The target is a DUF6933 domain-containing protein from an unclassified Lactobacillus: MIIYATKQTFERYKIVEPQNLSDPIKRELAEQTVQQEATDSLPEWGAKIFYFDRRKCLQLSNFASKFTLFLFDIKLADMDDLGSFIVTYLLRLYDGDTKMLAALHKMFEASPVVVFDRLKNRNVIATLNFAQREVVDEKYDLYDFFEGNVLNTLKINRFVNFRRLVTIKLNDKRKYIYPGERFRELLVERYR

The starting binder is a nanobody, numbered sequentially along its chain: QVQLVESGGGLVQAGGSLRLSCAASGRTFSVKAMGWFRQAPGKEREFVAAIIWRVDFTYYADSVKGRFTISRDNAKNTVYLQMNSLKPEDTAVYYCAAKLGSFAFRSSGAYDYWGQGTQVTVSS

Predicted starting complex, target first:
Amino acid sequence: MIIYATKQTFERYKIVEPQNLSDPIKRELAEQTVQQEATDSLPEWGAKIFYFDRRKCLQLSNFASKFTLFLFDIKLADMDDLGSFIVTYLLRLYDGDTKMLAALHKMFEASPVVVFDRLKNRNVIATLNFAQREVVDEKYDLYDFFEGNVLNTLKINRFVNFRRLVTIKLNDKRKYIYPGERFRELLVERYR
Amino acid sequence: QVQLVESGGGLVQAGGSLRLSCAASGRTFSVKAMGWFRQAPGKEREFVAAIIWRVDFTYYADSVKGRFTISRDNAKNTVYLQMNSLKPEDTAVYYCAAKLGSFAFRSSGAYDYWGQGTQVTVSS
């Protein structure tokens, strides 16, 4: 899995590019992963930092589907284990969906490591910025997802992927989709 | 290096319960997930349960869901498998495993460290 992070995200989370990893085994694996997966939008994600309730948080958006995870209160140390957060949310969001759960496990086995690189794709940057502005800053109020003093982050991510329509271009036409349904469609087809 | 030691296996009657323990020692701070696998005679090693350490998320094989519970004690660096409503088909050697990677956790090949195993025998 390749995560292309914005400049600010790299700086604030002190991310290291694949070619600059100090461990030669990790460096070779990261470079191979980028080379093998960089032309396939399904294992490719964009990452952008945001702030909520005075905490550093991370937005992840899938290139192929615009499927998005809002991860809250992500520490520098959590970047070494970001895969645990991704796996947990994916398995919870699709709980009870036997076909999608099977496809997710095949994806985890096929792309078993998280690799960071710099985000340069203008369309992905624009998608991240628009979603963050709409969900975090302007149209929706994340404070409505508090249940007592606890933020219901699973409900936020379920809403974003299954109740918020986004546009994609298919065959030069704009189409409205739910990102969670599009992501499922692509994975179930890939890992049939 | 991480060392894993299982305990709590034995002989039990069908419908009974056992609790397996897996004590971890060494460089346990690098462990991302721990799992239980089992192997019956003449069969391939199969996934039973896993716990993802950082986020305290648990996952079960369909054959054990609702009967088995994986849990942890951070103070003791120990993972437990509570096995209830045991059946003769649960008879196997149970292995504890630990992984340093973040993703695949149902495949035995994803795990870097293994215990010696503990025998569980369920009589009818």
């Amino acid at each position: 899995m390749i995560i292309y992070a914005t400049k600010q995200t790299f700086e604030r989370y002190k991310i290291v590019e694949p070619q600059n990893l100090s461990d030669p085994i990790k460096r070779e694996l990261a470079e191979q992963t980028v080379q093998q997966e960089a032309t396939d939008s399904l294992p490719e994600w964009g990452a952008k930092i945001f702030y909520f309730d005075r905490r550093k948080c991370l937005q992840l958006s899938n290139f192929a589907s615009k499927f998005t995870l809002f991860l809250f209160d992500i520490k520098l140390a959590d970047m070494d284990d970001l895969g645990s957060f991704i796996v947990t949310y994916l398995l919870r969001l699709y709980d009870g969906d036997t076909k999608m759960l099977a496809a997710l496990h095949k994806m985890f086995e096929a792309s078993p490591v998280v690799v960071f690189d710099r985000l340069k794709n203008r369309n992905v940057i624009a998608t991240l910025n628009f979603a963050q502005r709409e969900v975090v800053d302007e149209k929706y109020d994340l404070y409505d997802f508090f249940e007592g003093n606890v933020l219901n982050t699973l409900k936020i991510n379920r809403f974003v992927n299954f109740r918020r329509l986004v546009t994609i271009k298919l065959n030069d036409k704009r189409k409205y989709i739910y990102p969670g349904e599009r992501f499922r469609e692509l994975l179930v087809e890939r890992y049939r | 290096q991480v060392q894993l030691v299982e305990s709590g296996g034995g002989l039990v009657q069908a419908g009974g319960s056992l609790r397996l323990s897996c004590a971890a020692s060494g460089r346990t701070f690098s462990v991302k997930a721990m799992g239980w696998f089992r192997q019956a005679p003449g069969k391939e090693r199969e996934f039973v349960a896993a716990i993802i350490w950082r986020v305290d998320f648990t996952y079960y094989a369909d054959s054990v869901k609702g009967r088995f519970t994986i849990s942890r004690d951070n103070a003791k660096n120990t993972v437990y498998l509570q096995m209830n409503s045991l059946k003769p088909e649960d008879t196997a050697v149970y292995y504890c495993a630990a992984k340093l990677g973040s993703f695949a956790f149902r495949s035995s090949g994803a795990y870097d460290y293994w215990g010696q195993g503990t025998q569980v025998t369920v009589s009818s």

The site is mostly helical. Target residues Val87, Leu91 and Phe108 offer nonpolar surface, with Asp78, Asp80, Asp81 and Glu109 supplying negative charge. Structures and changes in binding are all computed, with nothing measured in a lab. Each trial makes substitutions in the binder's best design so far, called the baseline.

Is F57Y+F103Y+F105T+S107G harmful or helpful? In the binder's CDR2, Phe57 touches target Thr88, Leu91 and Arg92. In CDR3, Phe103 covers a patch including Val87, Phe108 and Pro112, Phe105 meets Val87, Leu91 and His105, and Ser107 grazes Glu109.

Result: Very harmful, by prediction, leaving no reliable pose. Added hydroxyls may suit these nonpolar contacts poorly, though no substitution is isolated.

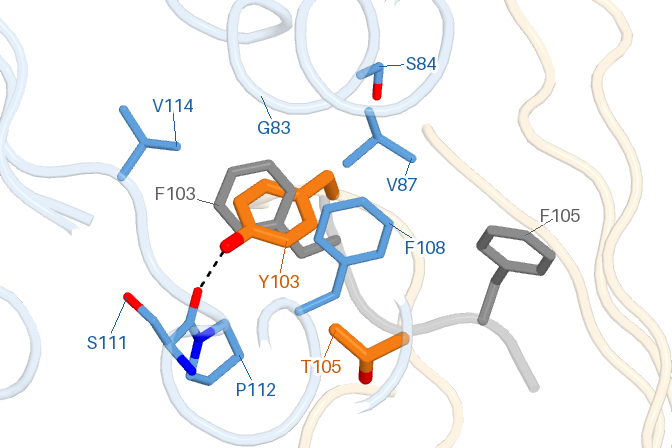
F103Y+F105T near target Val87, Phe108 and Pro112, with old side chains gray, new ones orange and target residues blue. Dashes in these pictures mark polar contacts in a single prediction; some don't hold up in repeat predictions, and the text doesn't count them.

Does Y59W+S102Y+A104E+S107T make the binder less effective? Its Tyr59 touches target Leu91 and hydrogen-bonds to His105, while Ser102 meets Gly83. Ala104 and, faintly, Ser107 contact Glu109.

Result: Yes, far less in the model, and its placement is uncertain. Repulsion between the new Glu104 and target Glu109 is one possible cause.

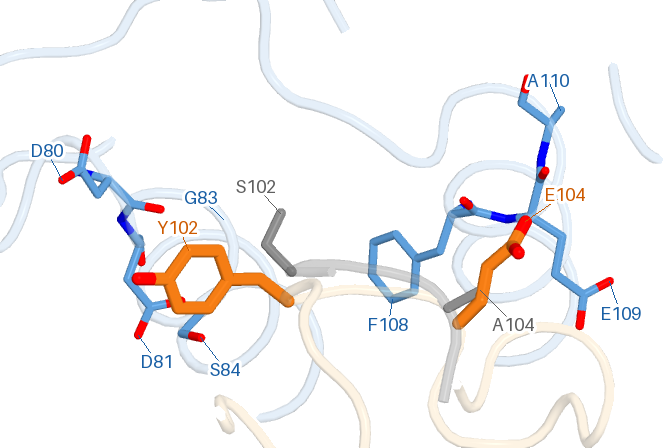
S102Y+A104E overlaid on the baseline pose, near target Gly83 and Glu109.

Is I52V+F57Q+F105Y+R106W worth making? Binder Ile52 lies against target Ser84 and Val87, Phe57 and Phe105 share Leu91, and Arg106 touches His105.

Result: Probably not; predicted binding falls sharply, without a dependable pose. Losing nonpolar contact at 52 and 57 could contribute.

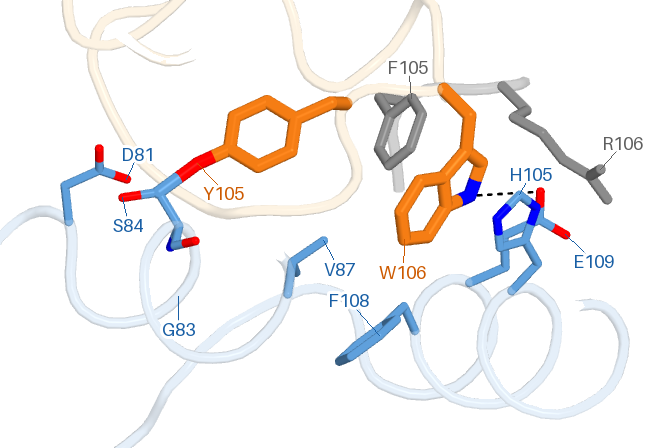
F105Y+R106W near target Val87, His105 and Glu109.

Should Y59H be avoided? Binder Tyr59, in CDR2, rests on target Leu91 and hydrogen-bonds to His105.

Result: Yes, computed binding drops steeply and the pose becomes doubtful. The shorter histidine may be unable to reach both partners.

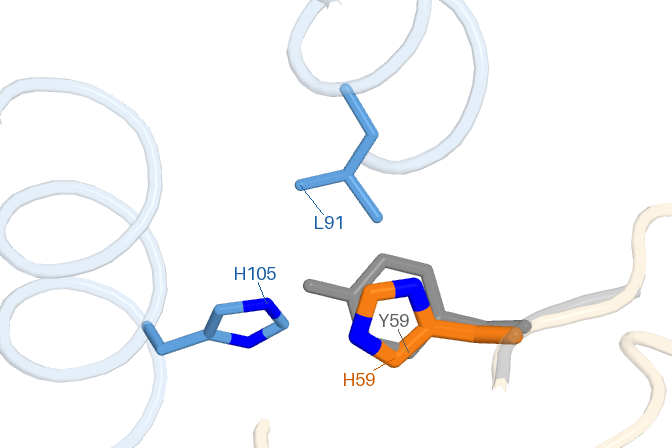
Y59H beside target Leu91 and His105.

Does K32R hurt or help? Binder Lys32, in CDR1, touches target Asp81.

Result: On this baseline it is predicted to hurt badly, with no trustworthy pose. The positive charge is retained, and the contacts offer no explanation.

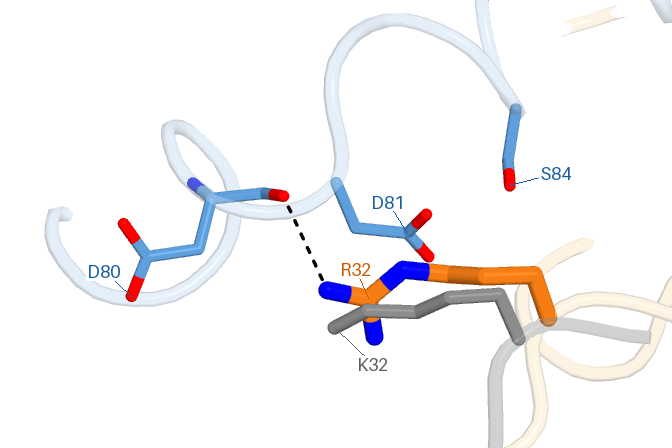
K32R near target Asp80 and Asp81.

Does S102L weaken the binder? Its Ser102 sits against target Gly83.

Result: Yes, greatly, according to the prediction, which cannot place it reliably. Glycine lets a partner come close to the helix backbone, where leucine may be too long to fit.

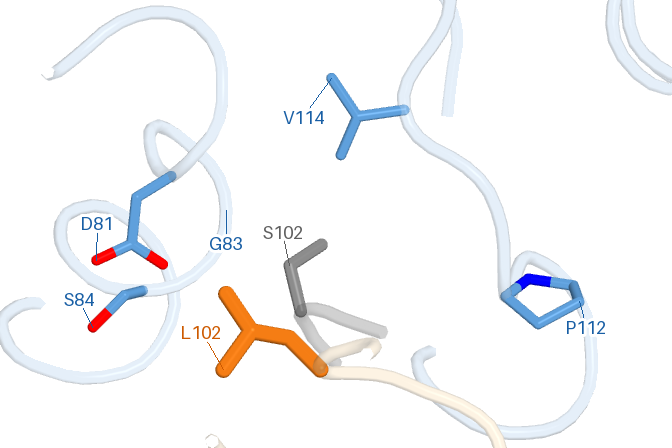
S102L near target Gly83 and Ser84.

Would F57H pay off? Binder Phe57 spans target Thr88, Leu91 and Arg92.

Result: Probably not; a large loss is expected, and no convincing pose emerges. Histidine keeps a ring, but a smaller, more polar one that presumably covers Leu91 less well.

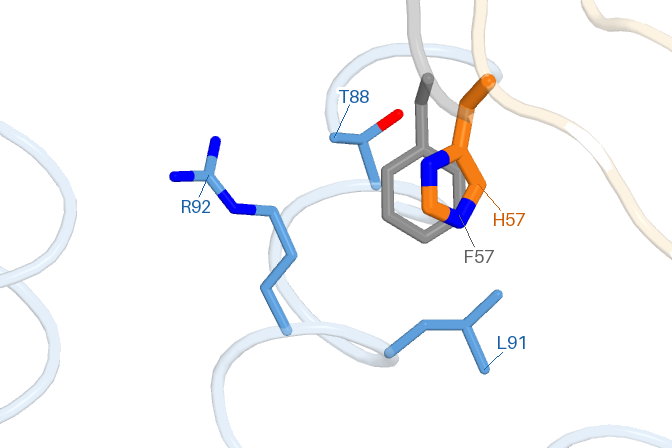
F57H beside target Thr88, Leu91 and Arg92.

Is V55L one to avoid? Binder Val55, in CDR2, contacts target Phe85 and Thr88.

Result: No, it boosts predicted binding and joins the baseline. Leu55 touches the same residues, and its extra reach may give a snugger nonpolar fit.

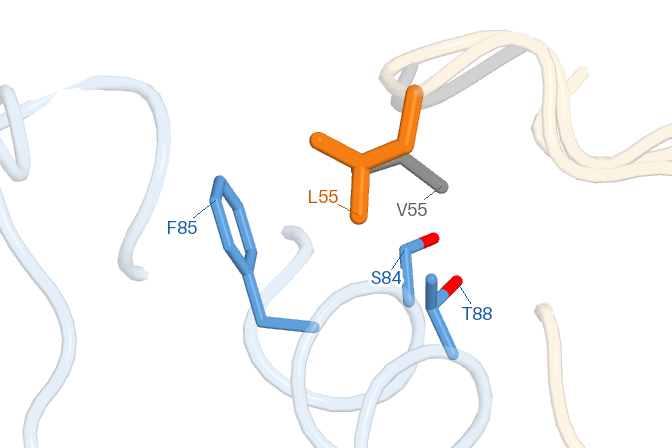
V55L beside target Phe85 and Thr88.

Is F57L damaging or useful? Binder Phe57 still lies across target Thr88, Leu91 and Arg92.

Result: Very damaging, the model suggests, and the pose is unresolved. Since both leucine and histidine fare poorly, this spot seems to favor a broad, flat, nonpolar ring.

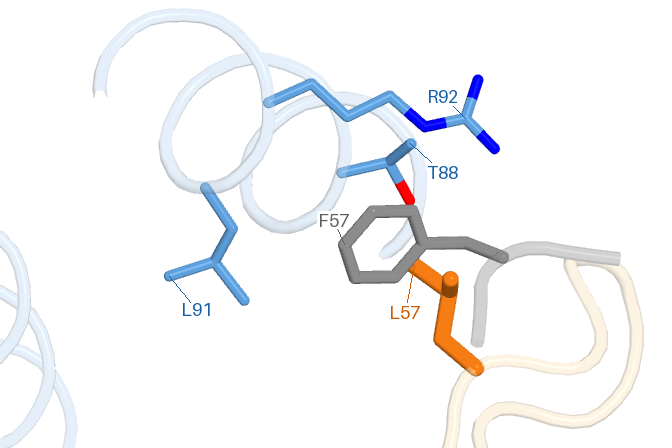
F57L beside target Thr88, Leu91 and Arg92.

Does L55D reduce the binder's effectiveness? Its Leu55 rests against target Phe85 and Thr88.

Result: Yes, by a wide predicted margin, with no credible pose. Aspartate would probably give up water at this surface without gaining a charged partner.

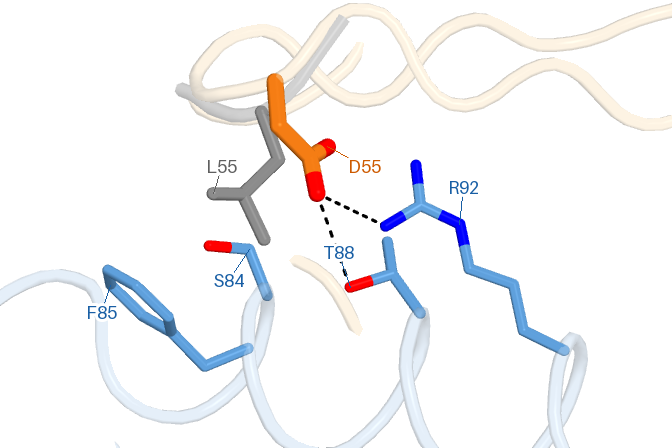
L55D near target Phe85, Thr88 and Arg92.

Is R54N+A104F+F105K+R106L worthwhile? Binder Arg54 forms a salt bridge with target Asp78 and touches Phe85. Ala104 meets Glu109, Phe105 covers Val87 and Leu91, and Arg106 now hydrogen-bonds to His105.

Result: Probably not; modelled binding is far weaker and the placement unreliable. Removing the salt bridge and putting lysine on nonpolar surface are both plausible costs.

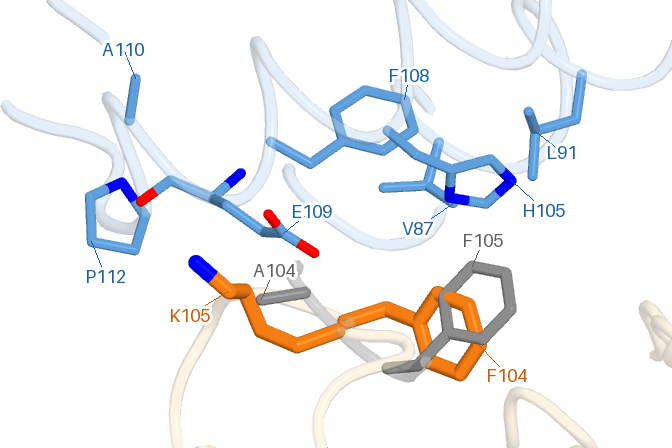
A104F+F105K overlaid on the baseline pose, near target Val87, Leu91 and Glu109.

Is L55E best left out? Binder Leu55 makes its contacts with target Phe85 and Thr88.

Result: Yes, predicted binding drops heavily. Glu55 still reaches both residues, which suggests that its charge is the difficulty.

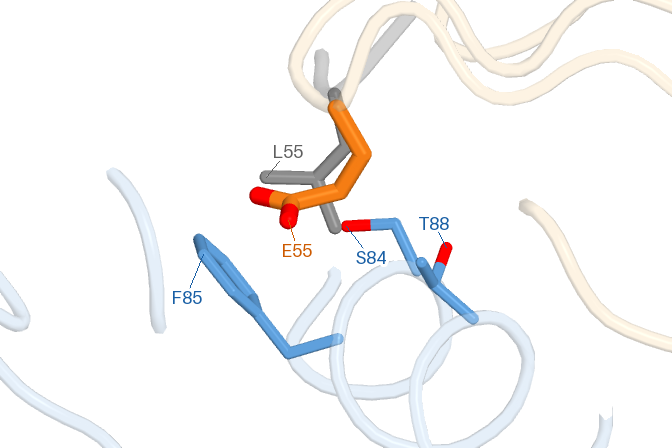
L55E beside target Phe85 and Thr88.

Does R54Y+F57G+S102G+R106Y harm or help? Binder Arg54 pairs with target Asp78, and Phe57 covers Leu91. Ser102 now hydrogen-bonds to the backbone of Gly83 and Ser84, and Arg106 to His105.

Result: The computed harm is large, and no firm pose remains. A salt bridge, a ring and hydrogen bonds are disturbed together, so their shares cannot be separated.

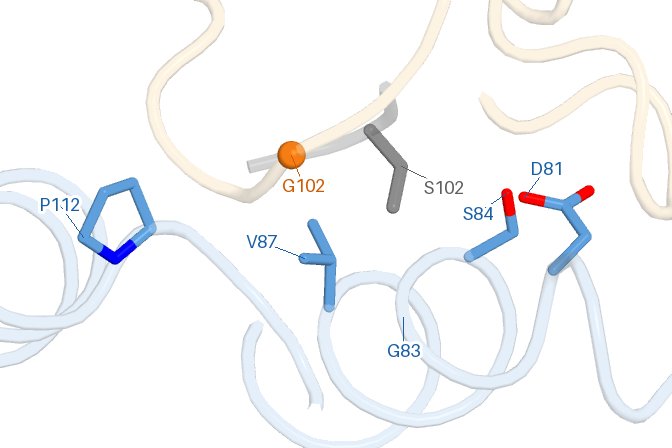
S102G overlaid on the baseline pose, near target Gly83 and Ser84.

Does L55G leave the binder less effective? Its Leu55 side chain leans on target Phe85 and Thr88.

Result: Yes, much less, in a prediction with no settled pose. Glycine has no side chain to fill the space and may loosen the loop. The series at 55 points to a need for nonpolar bulk.

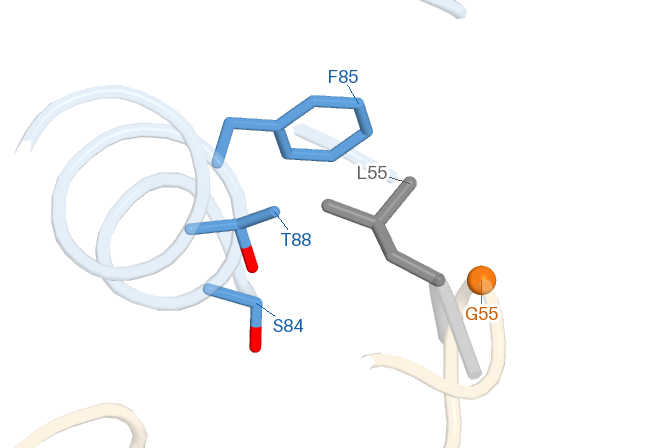
L55G overlaid on the baseline pose, near target Phe85 and Thr88.

Is F103L worth adopting? Binder Phe103 touches target Met1, Gly83, Ile86, Val87, Phe108 and the stretch from Pro112 to Val114.

Result: Probably, yes. A gain is predicted, and it enters the baseline. Leu103 loses Ile86 and Val113 but adds a backbone-to-backbone hydrogen bond with Pro112. Elsewhere, binder Lys32 gains a salt bridge to Asp80, while Ser102 lets go of Ser84. The smaller, still nonpolar side chain may let CDR3 settle more comfortably.

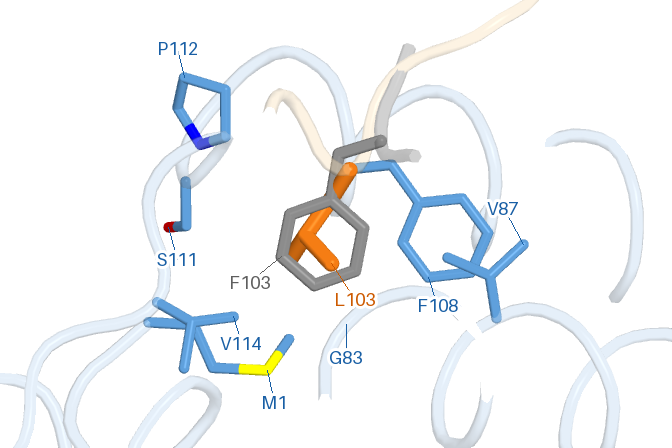
F103L near target Val87, Phe108 and Pro112.

Should I52Q+L103Y+A104K+R106S be passed over? Binder Ile52 contacts target Ser84 and Val87, and Leu103 occupies the patch around Phe108 and Pro112. Ala104 touches Glu109, and Arg106 touches His105.

Result: Yes, expected binding plunges and the pose is in doubt. Polar groups at 52 and 103 may be poorly accommodated, though neither is tested alone.

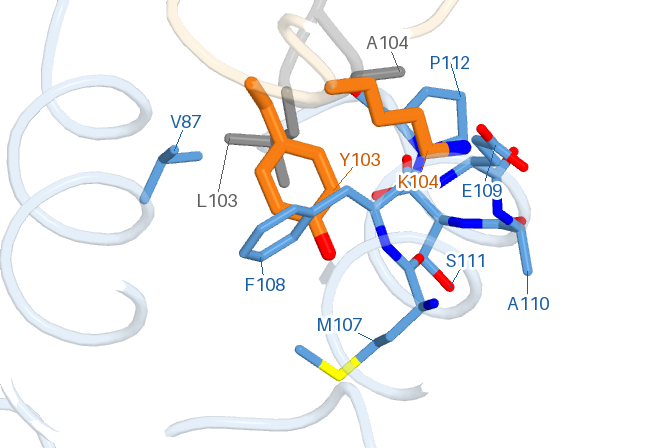
L103Y+A104K overlaid on the baseline pose, near target Phe108, Glu109 and Pro112.

Is K32R+S102P+R106W+S107V harmful or helpful? Binder Lys32 forms a salt bridge with target Asp80 and touches Asp81, while Arg106 meets His105. Ser102 only brushes Pro112, as Ser107 does Glu109.

Result: Helpful, by prediction, and all are kept. Arg32 forms its salt bridge with Asp81, Pro102 rests on Gly83 and Ser84, and Val107 contacts Glu109. Trp106 spreads over Val87, His105 and Phe108 and hydrogen-bonds to Glu109. In exchange, binder Ile52 loses Val87, and Leu103 loses Met1 and its hydrogen bond to Pro112.

Wider nonpolar coverage and a stiffer loop may explain the gain, but no single substitution can be credited. K32R fares badly alone on an earlier baseline, as does R106W in another combination, so context seems to matter.

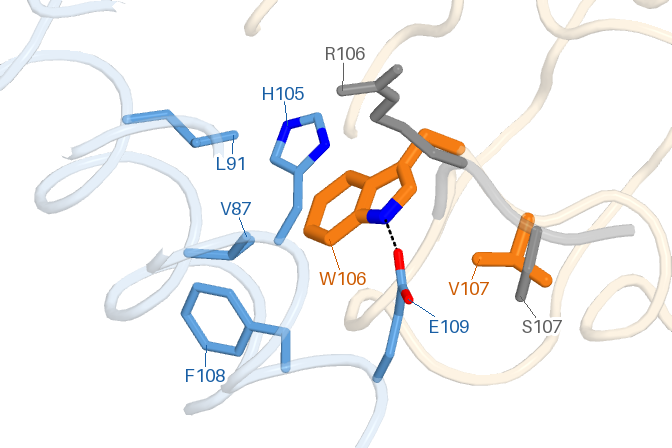
R106W+S107V near target Val87, His105, Phe108 and Glu109.

The best design overall carries K32R+V55L+S102P+F103L+R106W+S107V. It is predicted to bind far better than the start, with a confidently modelled interface: QVQLVESGGGLVQAGGSLRLSCAASGRTFSVRAMGWFRQAPGKEREFVAAIIWRLDFTYYADSVKGRFTISRDNAKNTVYLQMNSLKPEDTAVYYCAAKLGPLAFWVSGAYDYWGQGTQVTVSS

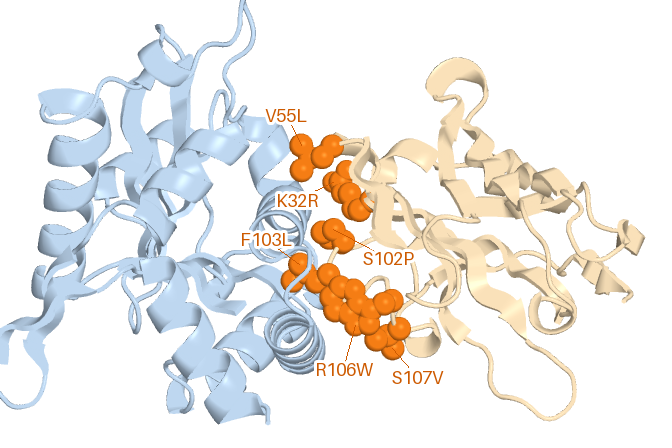
The final complex, with the target pale blue, the binder pale orange and side chains that differ from the start as orange spheres.

For this target, the predictions favor a nonpolar center with polar partners around it. Single substitutions give the clearest guidance: the binder does best with leucine at 55 against Phe85 and Thr88, phenylalanine at 57 over Leu91, tyrosine at 59 reaching His105, and leucine at 103 beside Phe108 and Pro112.

With less direct support, they favor positive charges at binder positions 32 and 54, facing the target's aspartates, and nonpolar Ile52 and Phe105. Compact Pro102 and Ala104, broad Trp106 and Val107 complete the favored CDR3. The modelled losses argue against acids or glycine at 55, histidine or leucine at 57, histidine at 59, and a long side chain such as leucine at 102.